Interviewer: A tryptophan, followed by a proline in a loop, marks this site on an Imm26 family immunity protein from Xanthocytophaga. The binder is a nanobody.

The target sequence is: MTSTGTFKKKRYKYSIGDLFYVPLSEKGYCVGLITHIHPRNKVPLGCFFRKLYSQVPTIIDREIIKKENVILVKRFGIQGFDEGTWSIIGKLDTFDKAEWPIPVFLRRPGSAPVCLVYYNEDLEETGSENIPEGADLSLYYEDGLGGSGFVEKRLTKLFLQIS

The starting nanobody is: QVQLQESGGGLVQSGGSLRLSCAASRNDVILNIMGWYRQAPGNQRELVASISFEGDTKYVDSVKGRFTISRDIAENTVYLQMNSLNPEDTAVYYCKGSSRAYLIITDYWGKGTQVTVSS

Computed backbone of the complex, before any changes:
């Protein structure tokens, strides 16, 4: 080894409007869409769709890229892209942020009250409020950054309901 | 549209047991939470029990210790085991499922099944 040390791999490039696939263990694949990226730390927000693919998808029917098909919304870590287990497979021809407003997220701090958290289009927290008494917490997307493995596991569990 | 179909209702003596089942007609939708509600004549429909996809449960106080909700994720089915029934449990029991799709929450209701507890 030498010389100047180990060559670093080029960082995987991704942008708003990119479509990508995610492995679901042995169940198959699903597709995600990057709707927002934090301008400083580059953390992306993904929307993941309920369509199950038995093989790596290479062409995506635009009919599945609709809000009614979203099963998970999560800020995610890009290790899957770096490792090659997640890959960009396309891009929406026209992406309009106004069509993809950021939902409210549920934050469950260990020792603090559960709250709803709001983000602006740059993925910066703008406020929070107490969750309404009696609310069904499972109807909210969870706040926080999910690593690729976490996202894969969560999606795999959700797809147990889909065959 | 998801269709929810209840079964297991009927007439039972006080102190008896019944098991309600509710199956979803489709296996291509995510039901984030499922549950049972009941409505007696002249009353508002009230939550009896609910169970999330993650297994978290809720019960109305009057049924705690007597009713148990459970769920089969792969079959999209929810169950309500009702023990130590009393006449105040007499009602139409409705299955409910709720799905979150981005900003939209959609509720699905079954047609209901009658539970009648005689003294």
């Amino acid at each position: 080894m030498t010389s100047t040390g180990t060559f670093k791999k080029k960082r995987y490039k991704y942008s708003i409007g990119d479509l990508f696939y995610v492995p679901l263990s042995e169940k198959g694949y699903c597709v995600g869409l990057i709707t927002h990226i934090h301008p400083r730390n580059k953390v992306p927000l993904g929307c993941f769709f309920r369509k199950l693919y038995s093989q790596v998808p290479t062409i995506i029917d635009r009919e599945i890229i609709k809000k009614e098909n979203v099963i998970l919304v999560k800020r995610f870590g890009i290790q899957g892209f770096d490792e090659g287990t997640w890959s960009i497979i396309g891009k929406l021809d026209t992406f309009d942020k106004a069509e993809w407003p950021i939902p409210v997220f549920l934050r469950r701090p260990g020792s603090a009250p559960v709250c709803l958290v709001y983000y602006n289009e740059d993925l910066e927290e703008t406020g929070s409020e107490n969750i309404p008494e009696g609310a069904d917490l499972s109807l909210y997307y969870e706040d926080g950054l999910g690593g690729s493995g976490f996202v894969e596991k969560r999606l795999t569990k959700l797809f147990l309901q889909i065959s | 549209q998801v269709q929810l179909q209840e079964s297991g209702g009927g007439l039972v003596q006080s102190g008896g047991s019944l098991r309600l089942s509710c199956a979803a007609s489709r296996n291509d939708v995510i039901l984030n939470i499922m549950g049972w509600y009941r409505q007696a004549p002249g009353n508002q429909r009230e939550l009896v029990a609910s169970i999330s996809f993650e297994g978290d449960t809720k019960y109305v106080d009057s049924v705690k210790g007597r009713f148990t909700i459970s769920r089969d994720i792969a079959e999209n089915t929810v169950y309500l085991q009702m023990n130590s029934l009393n006449p105040e449990d007499t009602a139409v029991y409705y299955c409910k499922g709720s799905s979150r799709a981005y900003l939209i929450i959609t509720d699905y209701w079954g047609k209901g099944t009658q539970v009648t507890v005689s003294s």

What kind of evidence is there?

Designer: Every structure and outcome here is computed, not measured. Numbering runs sequentially along each chain, without an antibody scheme.

Interviewer: The starting design is the current lead. The first candidate changes L to E at position 31, in CDR1. What happens?

Designer: The backbone of L31 hydrogen-bonds to target Q161. Glutamate is predicted to destabilize the complex severely, leaving no reliable binding pose. A backbone bond doesn't explain that, though leucine may help shape the loop.

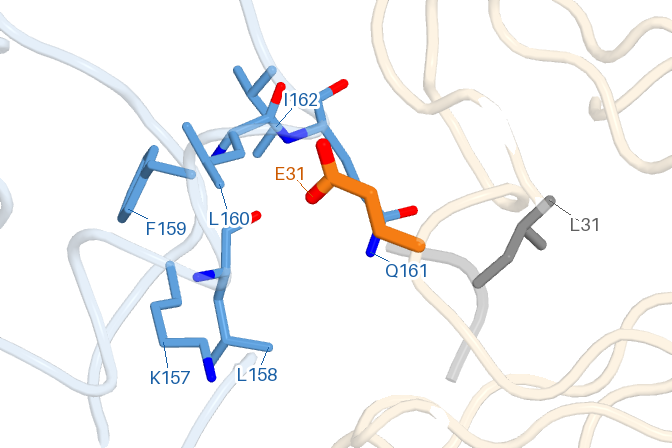
L to E at position 31, overlaid on the lead's pose near target L158 and Q161, with the old side chain gray, the new one orange and target residues blue. Throughout, dashed lines are the polar contacts of just the one model drawn; the description keeps to bonds found in a majority of the models.

Interviewer: What about N to H at position 27 with Y to Q at position 102?

Designer: N27, in CDR1, hydrogen-bonds to target S163. Y102, in CDR3, nestles among target C47, K67, V70, V73, W100, P101 and P103, and hydrogen-bonds to the backbone of W100 and P101, that tryptophan and proline. The pair is predicted to destabilize the complex greatly, and the nanobody's placement becomes uncertain. Glutamine probably fills that largely hydrophobic pocket poorly, but either mutation could be responsible.

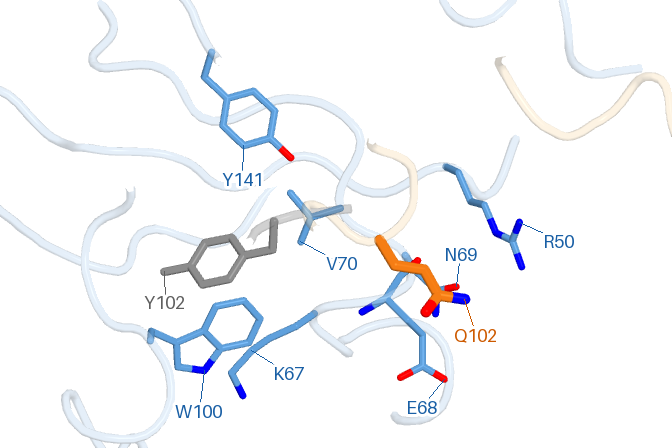
Y to Q at position 102, overlaid on the lead's pose near target V70, W100 and Y141.

Interviewer: And I to L at position 33?

Designer: I33, in CDR1, rests against target D136 and L139. Predicted stability is essentially unchanged, so the current lead stays. Leucine touches the same residues, as suits a similar hydrophobic side chain. Binder E54 loses its salt bridge to target K157 at no evident cost.

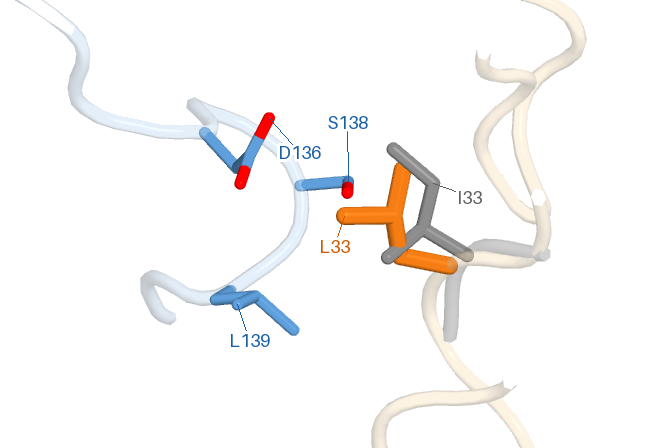
I to L at position 33, beside target D136 and L139.

Interviewer: How does L to Q at position 31 fare?

Designer: This again replaces the leucine whose backbone bonds to target Q161. Glutamine is predicted to destabilize the complex sharply, with no dependable pose. Since it is neutral, charge alone cannot explain both results here. Losing a hydrophobic side chain is the likelier cause.

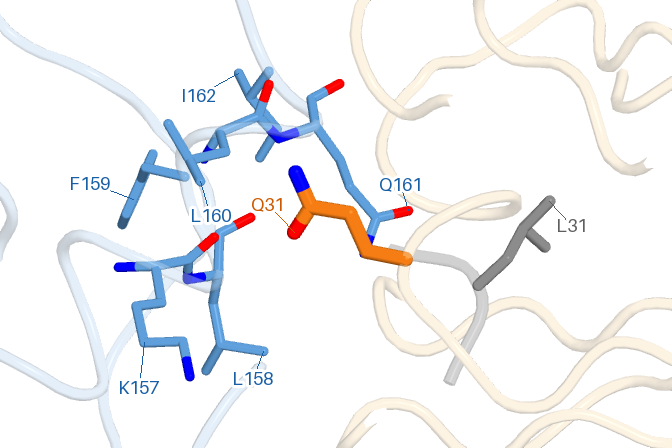
L to Q at position 31, overlaid on the lead's pose near target L158 and Q161.

Interviewer: Next is N to D at position 27.

Designer: N27 hydrogen-bonds to S163, the target's last residue, partly backbone to backbone. Despite its similar shape, aspartate is predicted to destabilize the complex badly, and no clear pose emerges. A negative charge may be unwelcome beside binder D28 and the target's terminal carboxylate.

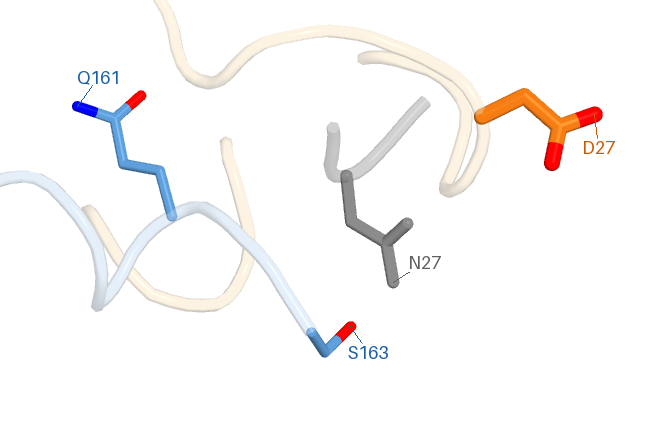
N to D at position 27, overlaid on the lead's pose near target Q161 and S163.

Interviewer: In CDR2, what does F to L at position 53 do?

Designer: F53 lies against K157, L158 and Q161 on a target helix. The mutation is predicted to destabilize the complex heavily, leaving no trustworthy contacts. Leucine is still hydrophobic, so the ring's breadth and flatness probably matter.

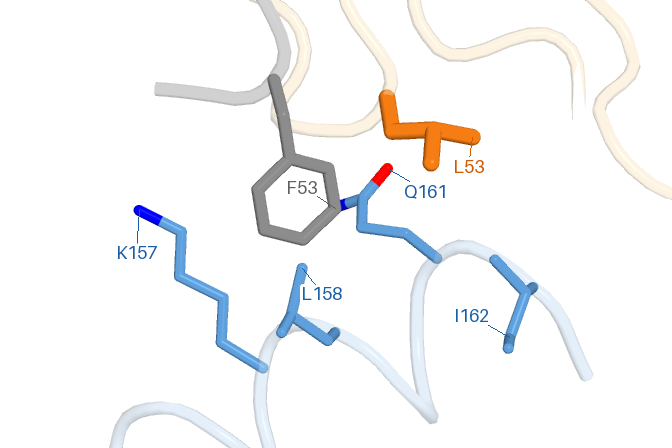
F to L at position 53, beside target K157, L158 and Q161.

Interviewer: Suppose L to R at position 31 comes with I to M at position 33.

Designer: L31 bonds to target Q161, while I33 touches target D136 and L139. This candidate is predicted to destabilize the complex greatly and has no settled pose. That fits a need for hydrophobicity at position 31, although methionine's share is unknown.

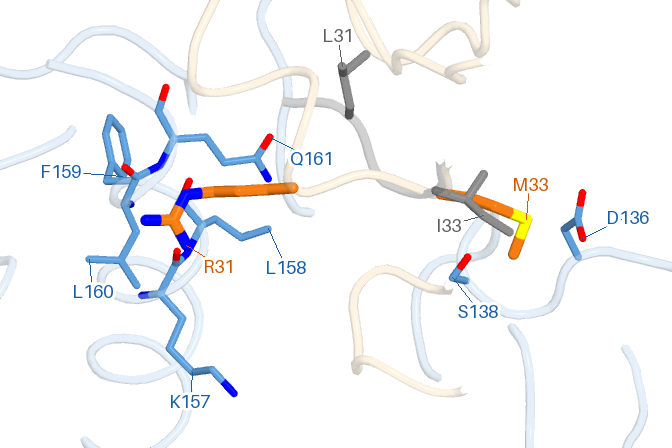
L to R at position 31 and I to M at position 33, overlaid on the lead's pose near target D136 and Q161.

Interviewer: What about Y to D at position 102, alone?

Designer: Y102 occupies the pocket beside target W100. Aspartate is predicted to destabilize the complex severely, with no convincing pose. The likely reason is that it removes the ring and hydroxyl while bringing a charge into mostly nonpolar surroundings.

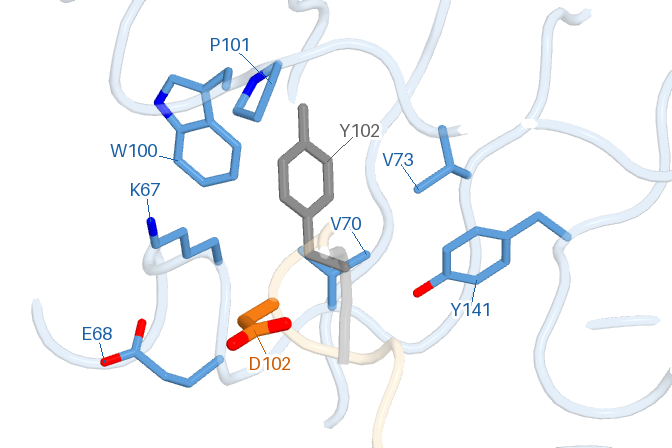
Y to D at position 102, beside target V70, V73, W100 and P101.

Interviewer: And D to T at position 28?

Designer: D28, in CDR1, hydrogen-bonds through its backbone to target R50. Threonine is predicted to destabilize the complex by a wide margin. It only grazes R50, binder N27 loses its backbone pairing with target S163, and binder I30 and L31 lose contacts with target Q161. New bonds from binder R100 to the target backbone at S138 and Y140 don't compensate. Aspartate's charge may help hold CDR1 near the arginine.

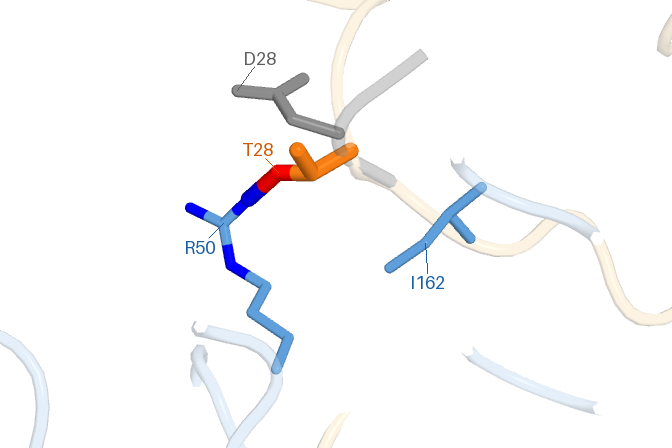
D to T at position 28, beside target R50 and I162.

Interviewer: Another candidate combines S to R at position 52 with Y to G at position 102.

Designer: S52, in CDR2, just brushes target S138, and Y102 fills the pocket. Together the mutations are predicted to destabilize the complex, plainly but less drastically. R52 forms a salt bridge with target D136, while G102 keeps only a backbone bond to target Y141. The nanobody shifts, bringing its L103 against target C47 and losing CDR1 contacts with target R50, I71 and S163. The emptied pocket may drive this, but neither mutation is isolated.

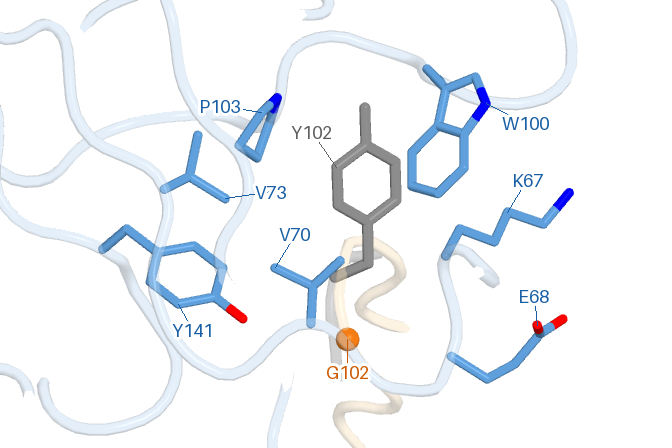
Y to G at position 102, beside target V70, W100 and Y141.

Interviewer: What happens with I to L at position 33 plus A to Y at position 101?

Designer: I33 touches target D136 and L139, and A101, in CDR3, touches only target E68. The pair is predicted to stabilize the complex, so both mutations enter the current lead.

L33 keeps the same partners. Y101 spreads across target R50, E68 and I71 and hydrogen-bonds to R50, while its neighbor Y102 gains a backbone bond to target V70. Binder E54 again loses its bridge to target K157. Since leucine alone is neutral, the gain probably comes from tyrosine covering surface that alanine cannot reach.

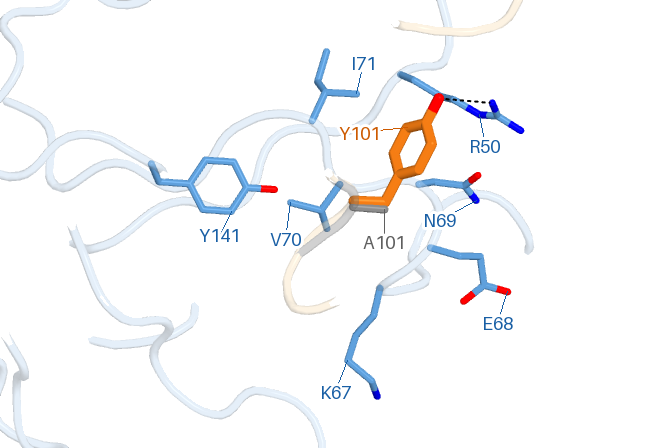
A to Y at position 101, beside target R50, E68 and I71.

Interviewer: From there, how about D to E at position 56?

Designer: D56, in CDR2, has no consistent partner on the target. The mutation is predicted to leave stability about the same, and it isn't kept. The longer glutamate reaches target R108 for a salt bridge, while binder Y101 loses its hydrogen bond to target R50. A peripheral charge pair may add little because water competes for it.

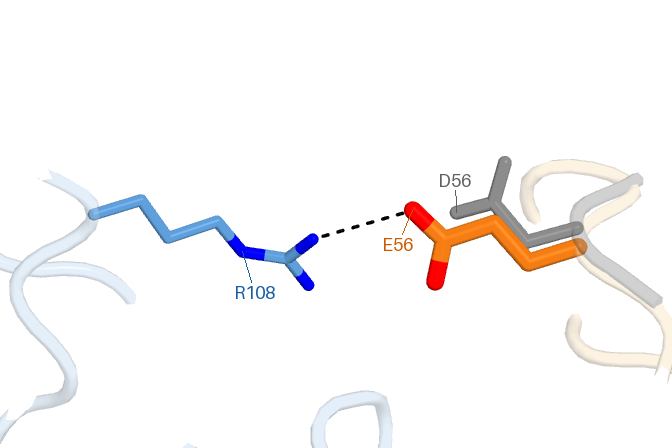
D to E at position 56, beside target R108.

Interviewer: And E to G at position 54?

Designer: In the current lead, E54 of CDR2 forms a salt bridge with target R154. Glycine is predicted to destabilize the complex greatly, and the pose becomes unreliable. It could be the missing side-chain contact, or extra flexibility next to binder F53.

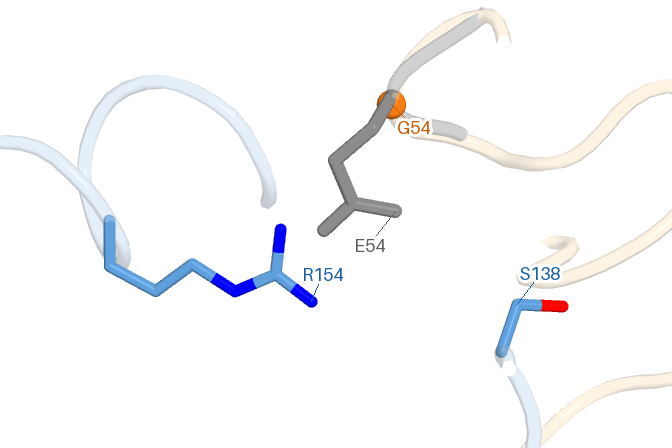
E to G at position 54, overlaid on the lead's pose near target S138 and R154.

Interviewer: What about E to T at position 54, replacing that same partner of target R154?

Designer: Threonine is predicted to stabilize the complex, and this candidate becomes the current lead. T54 rests against R154, and framework R71 gains a hydrogen bond to target Q161. Binder R26 no longer sits near the like-charged target R50, though Y101 loses its hydrogen bond there. The salt bridge therefore looks dispensable. A compact, branched side chain may supply packing and loop restraint that glycine lacks.

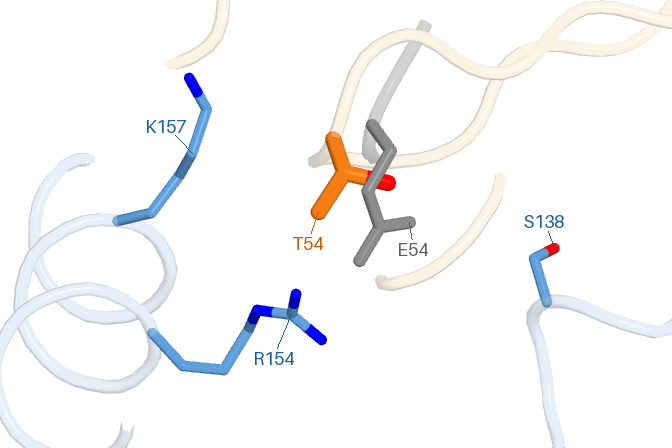
E to T at position 54, beside target S138, R154 and K157.

Interviewer: How does S to W at position 98 fare with L to Y at position 103?

Designer: Both are in CDR3, where S98 touches target L139 and L103 lies against target P101 and P103. The combination is predicted to destabilize the complex severely, with no credible pose, so it is dropped. Either larger ring could crowd the interface.

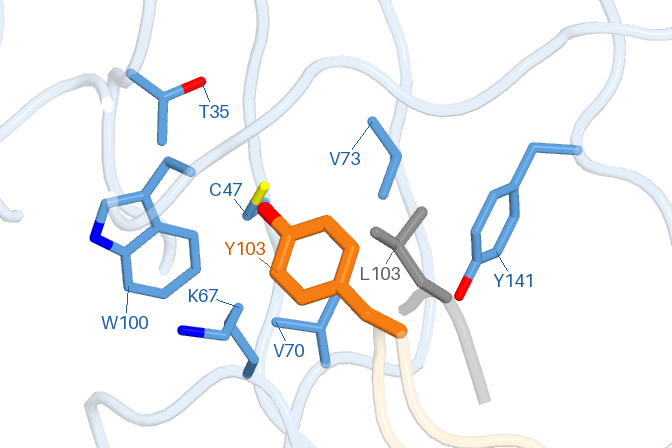
L to Y at position 103, overlaid on the lead's pose near target C47, V73 and W100.

Interviewer: Which design is best overall?

Designer: The predictions favor the one carrying I to L at position 33, A to Y at position 101 and E to T at position 54. It is predicted to form a more stable complex than the start, with a confidently modelled interface.

Its sequence is: QVQLQESGGGLVQSGGSLRLSCAASRNDVILNLMGWYRQAPGNQRELVASISFTGDTKYVDSVKGRFTISRDIAENTVYLQMNSLNPEDTAVYYCKGSSRYYLIITDYWGKGTQVTVSS

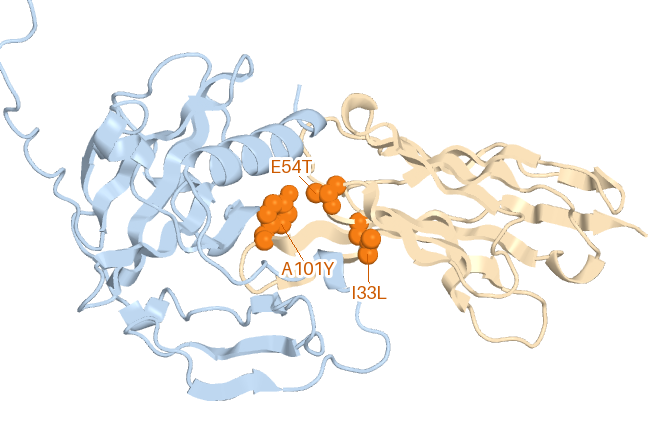
The final complex, with the target pale blue, the binder pale orange and the mutated side chains L33, T54 and Y101 as orange spheres.

Interviewer: So what does this target want from a binder?

Designer: The predictions favor aromatic side chains at the main contacts: tyrosine at 102 in the pocket by target W100, tyrosine at 101 across target R50, E68 and I71, and phenylalanine at 53 against the helix bearing K157 and L158. In support, they favor threonine at 54, leucine at 31, aspartate at 28, and either leucine or isoleucine at 33. Asparagine is preferred at 27, although the final design shows no steady contact there.

They argue against polar or charged residues at 31, aspartate at 27 or 102, glycine at 54, and bulky rings at 98 and 103 together. An extra salt bridge brings no evident predicted gain, so close packing and well-supported loops appear to matter more.